User: The target is a bacterial ferrous iron transporter FeoA-like domain-containing protein: MTLDRLKIGQSGIILQVGGSGALRRHLLDMGLTPKTRVMVRKVAPMGDPIELHLRGYELTLRLEDAKEIEIEEIKEAAR

The starting antibody Fv is: VH: QVQLVQSGAEVKKPGASVKVSCKAFGYTFEDYPMHWVRQAPGQGLEWVGWIIISNGLTNYAQKFQGRVTMTRDTSISTAYMELSRLRSDDTAVYYCARLNALSISFDIWGQGTMVTVSS VL: DIQMTQSPSSVSASVGDRVTIACRASESVDNYLNWYQQRPGKAPQLLIYAASNLHSGVPSRFSGSGSGTDFTLTINSLQPEDFATYYCQQVKEPPSTFGGGTKLEIK

Structure prediction before any mutation:
């Protein structure tokens, strides 16, 4: 599944980063790399962009760009 | 050409429900949240809520909470808004509008759907 | 909820005039403020986003200014097609709220 499909509080492990050229490089430079755990922390007031938590920091990503990131959803007991 | 095409006008009795559709053309439907806005005759614009097309997450204005349901069918690029327990003050034109995240604005609007609630 | 107050509620003007429309928020919305034009019987259309940025295809006679709580839409050299109703909208917090509208009429 892709990162844009996660809901608030859900997590995934990045499998691969799609896109091409500058977009893909930009995503990787932000720390959105394979084997990284990400969590959707919140959604902006109007529904886009999303705020992600990864590697001890937050970053903001548009749904359009989050679609380029393939993940495996982490299905854990309630925390 | 990017556009949103809504279902036709509806006349309903108090207590009924209405479901308005909004079909997207010319862009990737899943990439943008859909908002719904209504306008009573001769009145201003009132925000109803949004749905994130990719995951189905919704956010409704408090006054509609419990009466509105927003859904989508990505296989036909169509968003829906259903309003239940209709009353006469729900008479309005209902618009769908696409959110553009770069500008945080409604850059494409449907043509509107008139819903008339009369006894 | 953030209340948006527009003034005036209507204005009469002639082709070629300059018109200014004000929008005031009950608390700061930073620059999360949009302007829309609605012609009779039509859907609203985006004019300005982020307080001052013209949407693609909008004529340069339209401009927006302000930040925080006080915002202005200015139309220089009115054209016949500009006679419509104008709405401001805050997009900082849900529920997103619109001003009551300003109807621009032919004098």
């Amino acid at each position: 599944m892709t990162l844009d499909r996660l809901k608030i509080g859900q997590s995934g492990i990045i499998l691969q980063v799609g896109g091409s050229g500058a977009l893909r490089r930009h995503l990787l430079d932000m720390g959105l790399t394979p084997k990284t755990r990400v969590m959707v922390r919140k959604v902006a007031p109007m529904g886009d962009p999303i705020e992600l938590h990864l590697r001890g920091y937050e970053l903001t990503l548009r749904l359009e760009d989050a679609k380029e990131i393939e993940i495996e959803e982490i299905k854990e007991a309630a925390r | 050409q990017v556009q949103l095409v809504q279902s036709g006008a509806e006349v309903k009795k108090p207590g009924a429900s209405v479901k308005v559709s909004c079909k997207a053309f010319g862009y990737t439907f899943e990439d943008y949240p859909m908002h719904w806005v209504r306008q009573a005759p001769g009145q201003g614009l009132e925000w109803v809520g949004w749905i994130i097309i990719s995951n189905g997450l919704t956010n409704y204005a408090q006054k509609f909470q419990g009466r509105v349901t927003m859904t989508r069918d990505t296989s036909i690029s169509t968003a829906y808004m259903e309003l239940s327990r209709l009353r006469s003050d729900d008479t309005a034109v209902y618009y769908c509008a696409r959110l553009n995240a770069l500008s945080i604005s409604f850059d494409i609007w449907g043509q509107g759907t008139m819903v008339t609630v009369s006894s | 909820d953030i209340q948006m107050t527009q003034s005036p509620s209507s204005v009469s003007a002639s082709v070629g005039d300059r018109v200014t429309i004000a929008c005031r928020a009950s608390e700061s919305v930073d620059n999360y403020l949009n302007w829309y034009q609605q012609r009779p019987g039509k859907a609203p259309q985006l004019l300005i986003y982020a307080a001052s940025n013209l949407h693609s295809g909008v004529p340069s006679r339209f401009s927006g200014s302000g930040s925080g709580t006080d915002f202005t839409l200015t139309i220089n050299s009115l054209q016949p097609e500009d006679f419509a109703t104008y709405y401001c909208q805050q997009v900082k917090e849900p529920p997103s709220t619109f001003g009551g509208g300003t109807k621009l009429e032919i004098k």

Where do they meet?

Reply: The site centres on the target's Ala44 to Pro49 loop, whose Met46 is surrounded by VH and VL side chains. VH also reaches target Val43, Asp4 to Ile8, and a patch comprising Arg62, Leu63, Glu64 and Lys67. Numbering is sequential along each chain. All structures and outcomes here are computed, not measured.

User: Is VH p.Ile52Phe better, worse or a tie?

Reply: Far worse, by prediction. VH Ile52 rests against target Val43, Gly47 and Leu63, and with phenylalanine no reliable complex emerges. The rigid ring probably fits that space poorly.

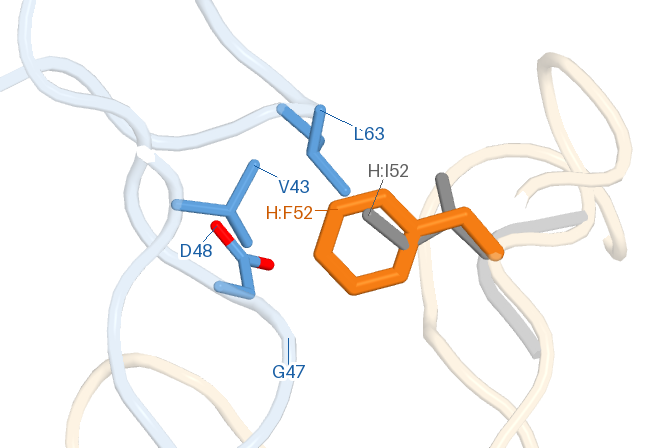
VH p.Ile52Phe overlaid on the earlier pose, with the old side chain gray, the new one orange, and target Val43, Gly47 and Leu63 blue. Only one of the repeated predictions is pictured each time, with dashes for its possible hydrogen bonds; some don't hold up in repeat predictions, and the text doesn't count them.

User: Help me understand how VH p.Ser54Tyr with VL p.Val91Glu affects recognition.

Reply: Predicted recognition suffers badly. VH Ser54 hydrogen-bonds to the target's Asp4 backbone, and VL Val91 touches target Met46. The variant cannot be placed confidently. Either the added bulk or a charge beside methionine could be responsible.

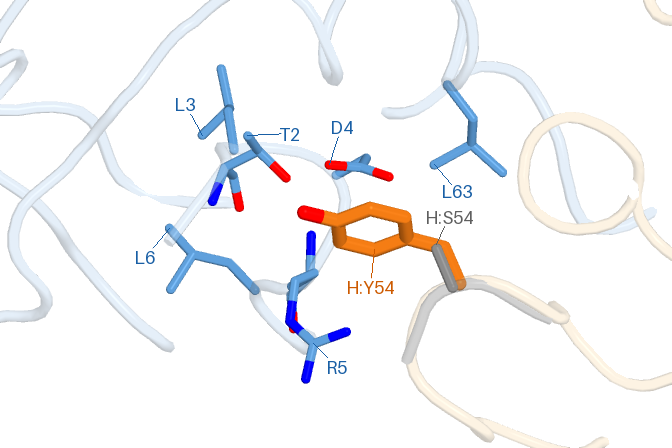
VH p.Ser54Tyr overlaid on the earlier pose, near target Asp4 and Arg5.

User: Should I expect VH p.Ile104Asp to leave binding intact?

Reply: Expect a large change for the worse. VH Ile104 helps enclose target Met46, and aspartate leaves the docking uncertain, plausibly because it puts a charge in a greasy pocket.

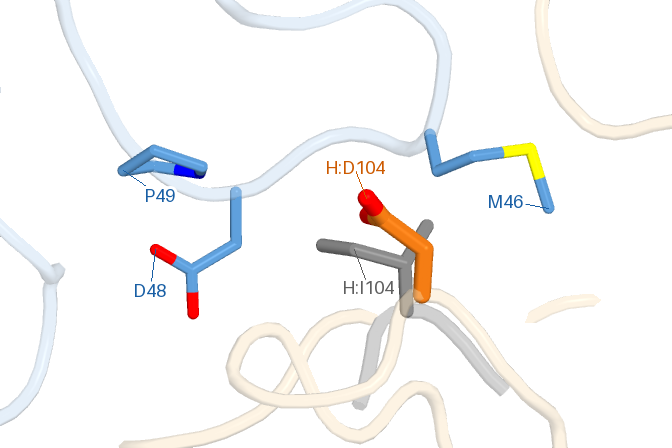
VH p.Ile104Asp beside target Met46, Asp48 and Pro49.

User: Briefly, VH p.Asn55Tyr and binding?

Reply: It impairs predicted binding. VH Asn55 touches target Arg5 and Lys7 and hydrogen-bonds to the Leu6 backbone; tyrosine keeps only the Lys7 contact. VH Leu57 also loses target Ile8. A new bond from the VH Ser54 backbone to target Arg5 apparently cannot compensate.

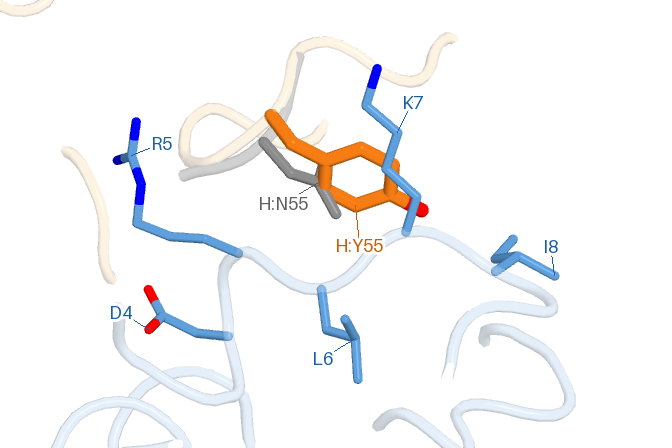
VH p.Asn55Tyr beside target Asp4 to Ile8.

User: How do VH p.Ser54Thr and p.Leu99Gly together alter recognition?

Reply: Modelled recognition worsens sharply. VH Ser54 originally meets target Asp4, and VH Leu99 lies against target Met46 and Asp48; the variant has no dependable arrangement. Glycine may leave a cavity, or threonine's extra methyl may crowd its neighbours.

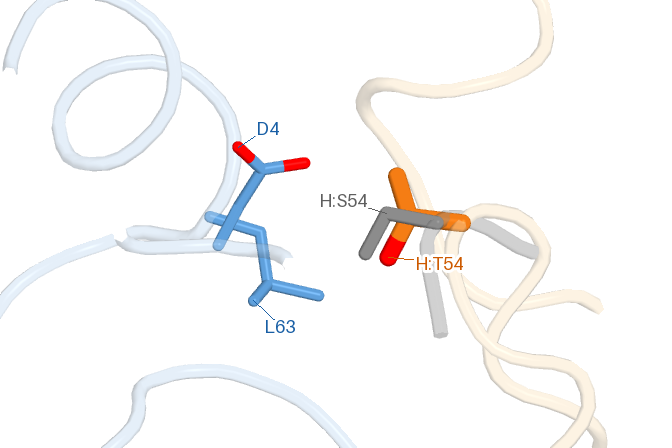
VH p.Ser54Thr with target Asp4 and Leu63.

User: What happens to affinity with VH p.Leu57Ile and p.Leu102His?

Reply: Predicted affinity holds about steady, so neither is kept. VH Ile57 retains target Ile8 and picks up Lys7, which VH Asn55 loses. VH His102 stays against target Arg62 and adds hydrogen bonds to it and Glu64. These extra contacts bring no evident net gain.

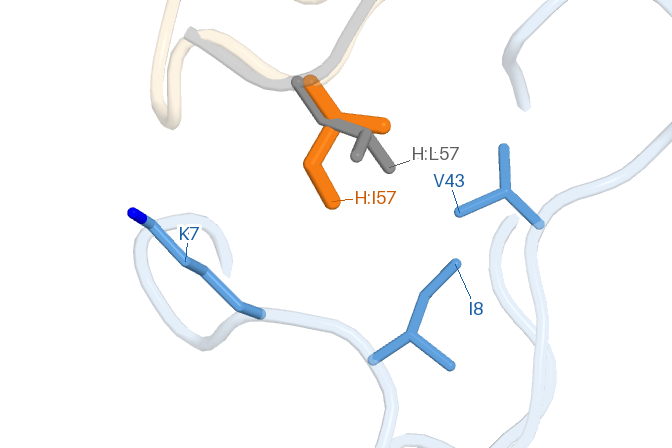
VH p.Leu57Ile with target Lys7, Ile8 and Val43.

User: How would you tag VH p.Pro33His with VL p.Pro94Tyr?

Reply: Far worse, as computed. VH Pro33 fits against target Gly47, Asp48 and Leu63, and VL Pro94 against target Pro45 and Met46. With both replaced, the binding mode is unresolved. Larger rings may crowd the target loop, though the trial cannot separate the two effects.

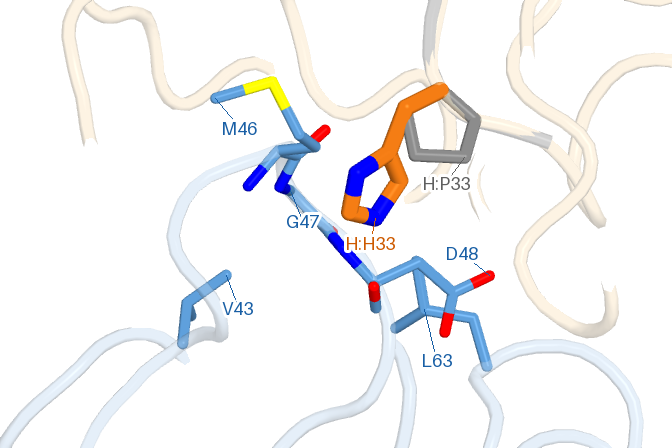
VH p.Pro33His overlaid on the earlier pose, near target Gly47, Asp48 and Leu63.

User: I wonder what VH p.Tyr32His with p.Leu57Glu does for recognition.

Reply: Predicted recognition improves, and this becomes the working design. VH Glu57 keeps leucine's contact with target Ile8, hydrogen-bonds to its backbone and reaches Lys7. VH residue 32 only grazes target Glu64 before and after. That points toward glutamate, a hydrogen-bond acceptor, but neither substitution is tested alone.

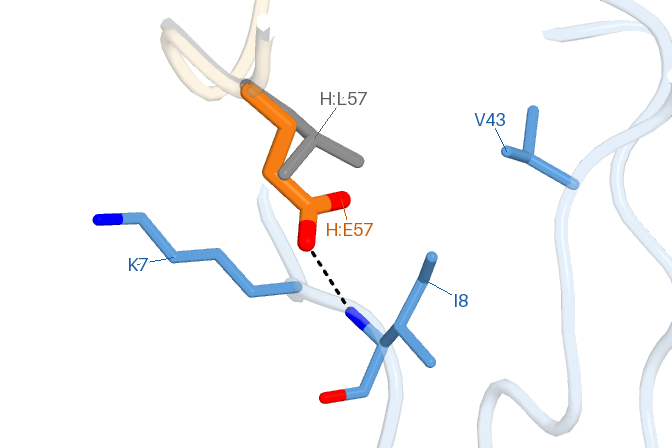
VH p.Leu57Glu with target Lys7, Ile8 and Val43.

User: Would VH p.Pro33Leu with p.Ile52Gly preserve binding or change it?

Reply: Predicted binding changes greatly, for the worse. Between them, the original residues cover target Val43, Gly47, Asp48 and Leu63, and the variant finds no convincing fit. Leucine may intrude on that surface, while glycine removes a hydrophobic side chain.

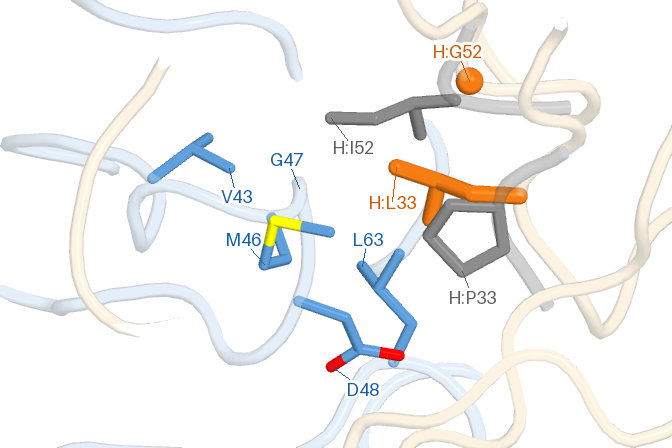
VH p.Pro33Leu and p.Ile52Gly with target Val43, Gly47, Asp48 and Leu63.

User: In short, VH p.Asn55Glu?

Reply: It severely impairs modelled binding. Glutamate forms a salt bridge with target Lys7 and bonds to it through its own backbone, but loses asparagine's bond to the target's Leu6 backbone. VH Glu57 also loses its contact with target Lys7 and its bond to Ile8. As with tyrosine, disturbing this network seems to outweigh the gains.

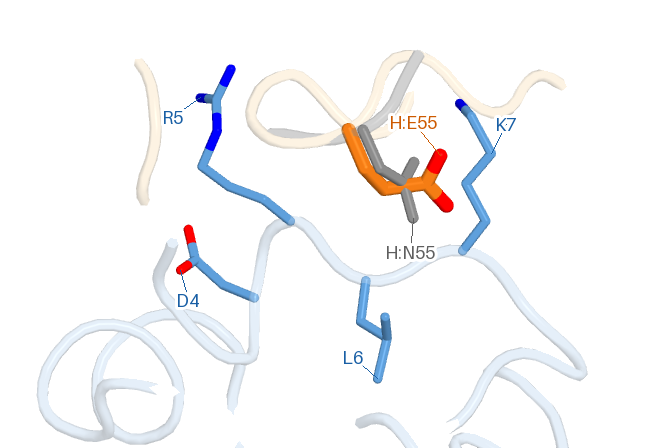
VH p.Asn55Glu beside target Asp4 to Lys7.

User: How does VH p.Ile52Arg alter recognition?

Reply: Recognition is predicted to worsen. Arginine keeps target Val43, reaches Leu63 and bonds to the Asp4 and Leu6 backbones, but gives up Gly47. Packing is also lost between VH Glu57 and target Ile8, and between VL Pro94 and target Met46. A flexible chain may be easier to accommodate than phenylalanine, yet still fit less well than isoleucine.

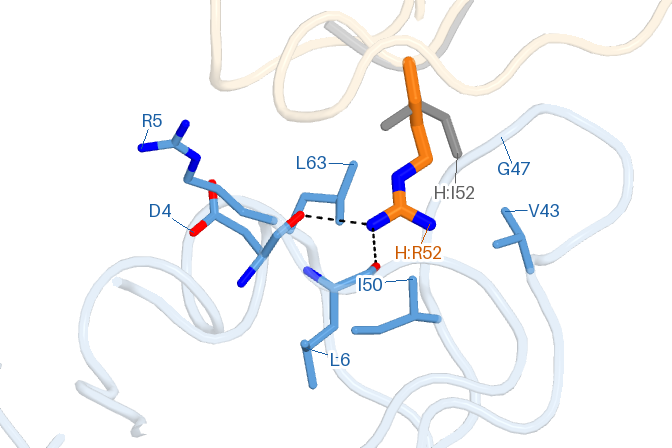
VH p.Ile52Arg with target Asp4, Leu6, Val43, Gly47 and Leu63.

User: What happens to affinity when VL p.Glu93Ala is introduced?

Reply: Computed affinity stays about level, and the working design is unchanged. Either residue only brushes target Pro45 and Met46, which suggests a peripheral position. VL Pro94 loses its contact with target Met46 at no clear cost.

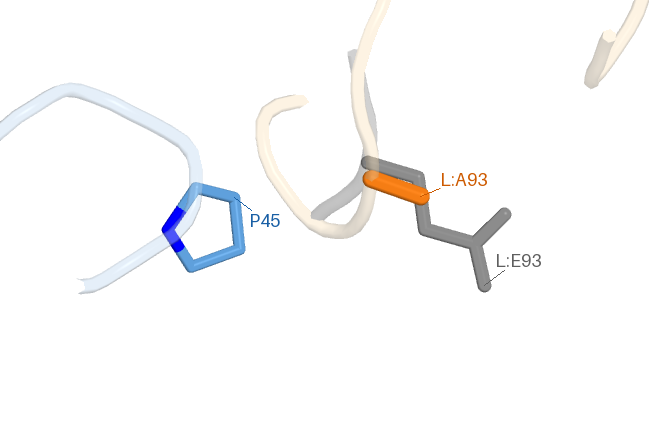
VL p.Glu93Ala near target Pro45.

User: Better, worse or a tie for VH p.His35Ile?

Reply: Far worse in the prediction. VH His35 both touches target Met46 and hydrogen-bonds to its backbone. Isoleucine's side chain cannot make that bond, which may explain why no trustworthy complex results.

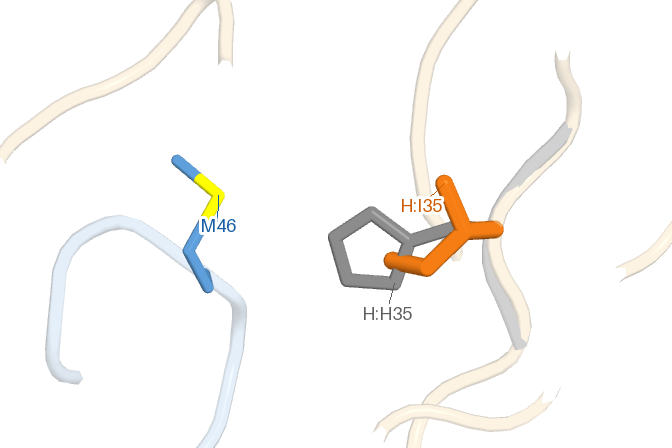
VH p.His35Ile overlaid on the earlier pose, beside target Met46.

User: Can you explain the effect of VH p.Leu102Arg on recognition?

Reply: Modelled recognition improves, and the substitution joins the working design. Like leucine, arginine lies against target Arg62, but it adds a salt bridge to Glu64. That attraction appears to outweigh the repulsion from Arg62. The earlier histidine, probably uncharged, offers hydrogen bonds without the bridge.

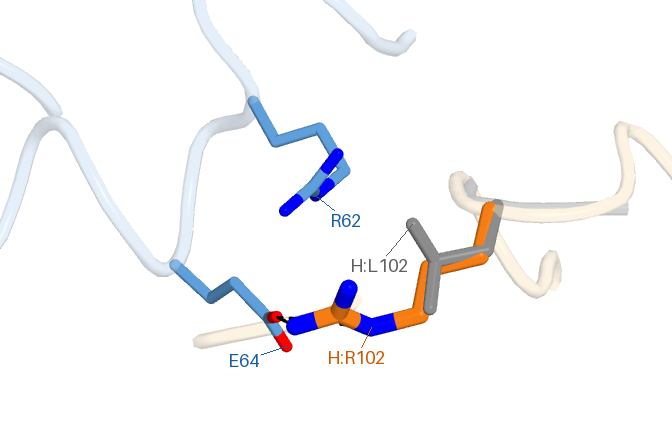
VH p.Leu102Arg with target Arg62 and Glu64.

User: Should I expect VH p.Glu57Asp to change binding?

Reply: Expect it to stay essentially intact. Aspartate keeps the contacts with target Lys7 and Ile8, including the backbone bond, and forms a salt bridge to Lys7. The VH Asn55 backbone also bonds to that lysine. The contacts do not explain why no gain follows, and VH Glu57 stays.

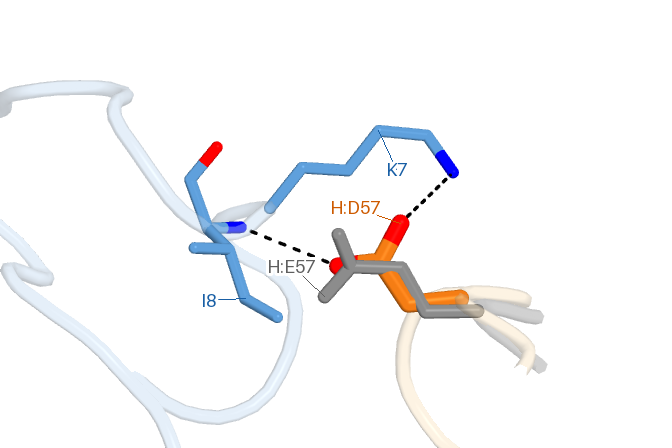
VH p.Glu57Asp with target Lys7 and Ile8.

User: Briefly, VH p.Asp31Ile and binding?

Reply: It improves predicted binding and is kept. Aspartate forms a salt bridge with target Lys67 but sits close to the negative Glu64. Isoleucine packs against both and against target Leu63, while VH Thr28 gains contact with target Lys67. Less repulsion and more nonpolar contact probably repay the lost bridge.

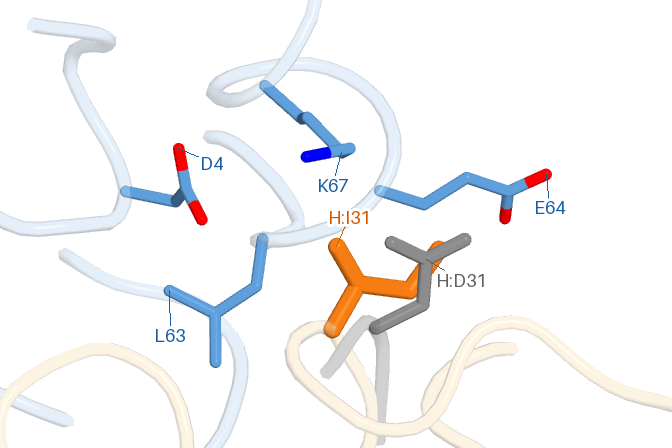
VH p.Asp31Ile with target Leu63, Glu64 and Lys67.

User: Which design is best overall?

Reply: The one carrying VH p.Asp31Ile, p.Tyr32His, p.Leu57Glu and p.Leu102Arg. It is predicted to be far better than the start, with a confidently modelled interface.

Its sequence is: VH: QVQLVQSGAEVKKPGASVKVSCKAFGYTFEIHPMHWVRQAPGQGLEWVGWIIISNGETNYAQKFQGRVTMTRDTSISTAYMELSRLRSDDTAVYYCARLNARSISFDIWGQGTMVTVSS VL: DIQMTQSPSSVSASVGDRVTIACRASESVDNYLNWYQQRPGKAPQLLIYAASNLHSGVPSRFSGSGSGTDFTLTINSLQPEDFATYYCQQVKEPPSTFGGGTKLEIK

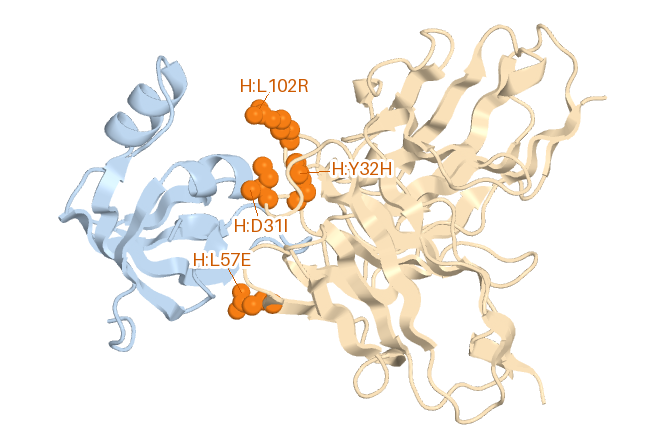
The final complex, with the target pale blue, the binder pale orange and the substituted side chains as orange spheres.

User: What does this target want from a binder?

Reply: The predictions favor a snug, largely nonpolar pocket for target Met46, lined by VH Trp50, Leu99 and Ile104 and VL Val91, Pro94 and Ser96, with compact VH Pro33 and Ile52 alongside. They also favor hydrogen bonds to the target backbone from VH His35, Trp50, Ser54 and Asn55.

At the rim, they prefer a hydrophobic side chain at VH 31, a positive one at VH 102 facing target Glu64, and probably an acidic one at VH 57 beside target Lys7 and Ile8. They argue against putting charge in the pocket, changing the size of the central side chains, or trading the existing backbone bonds for new contacts.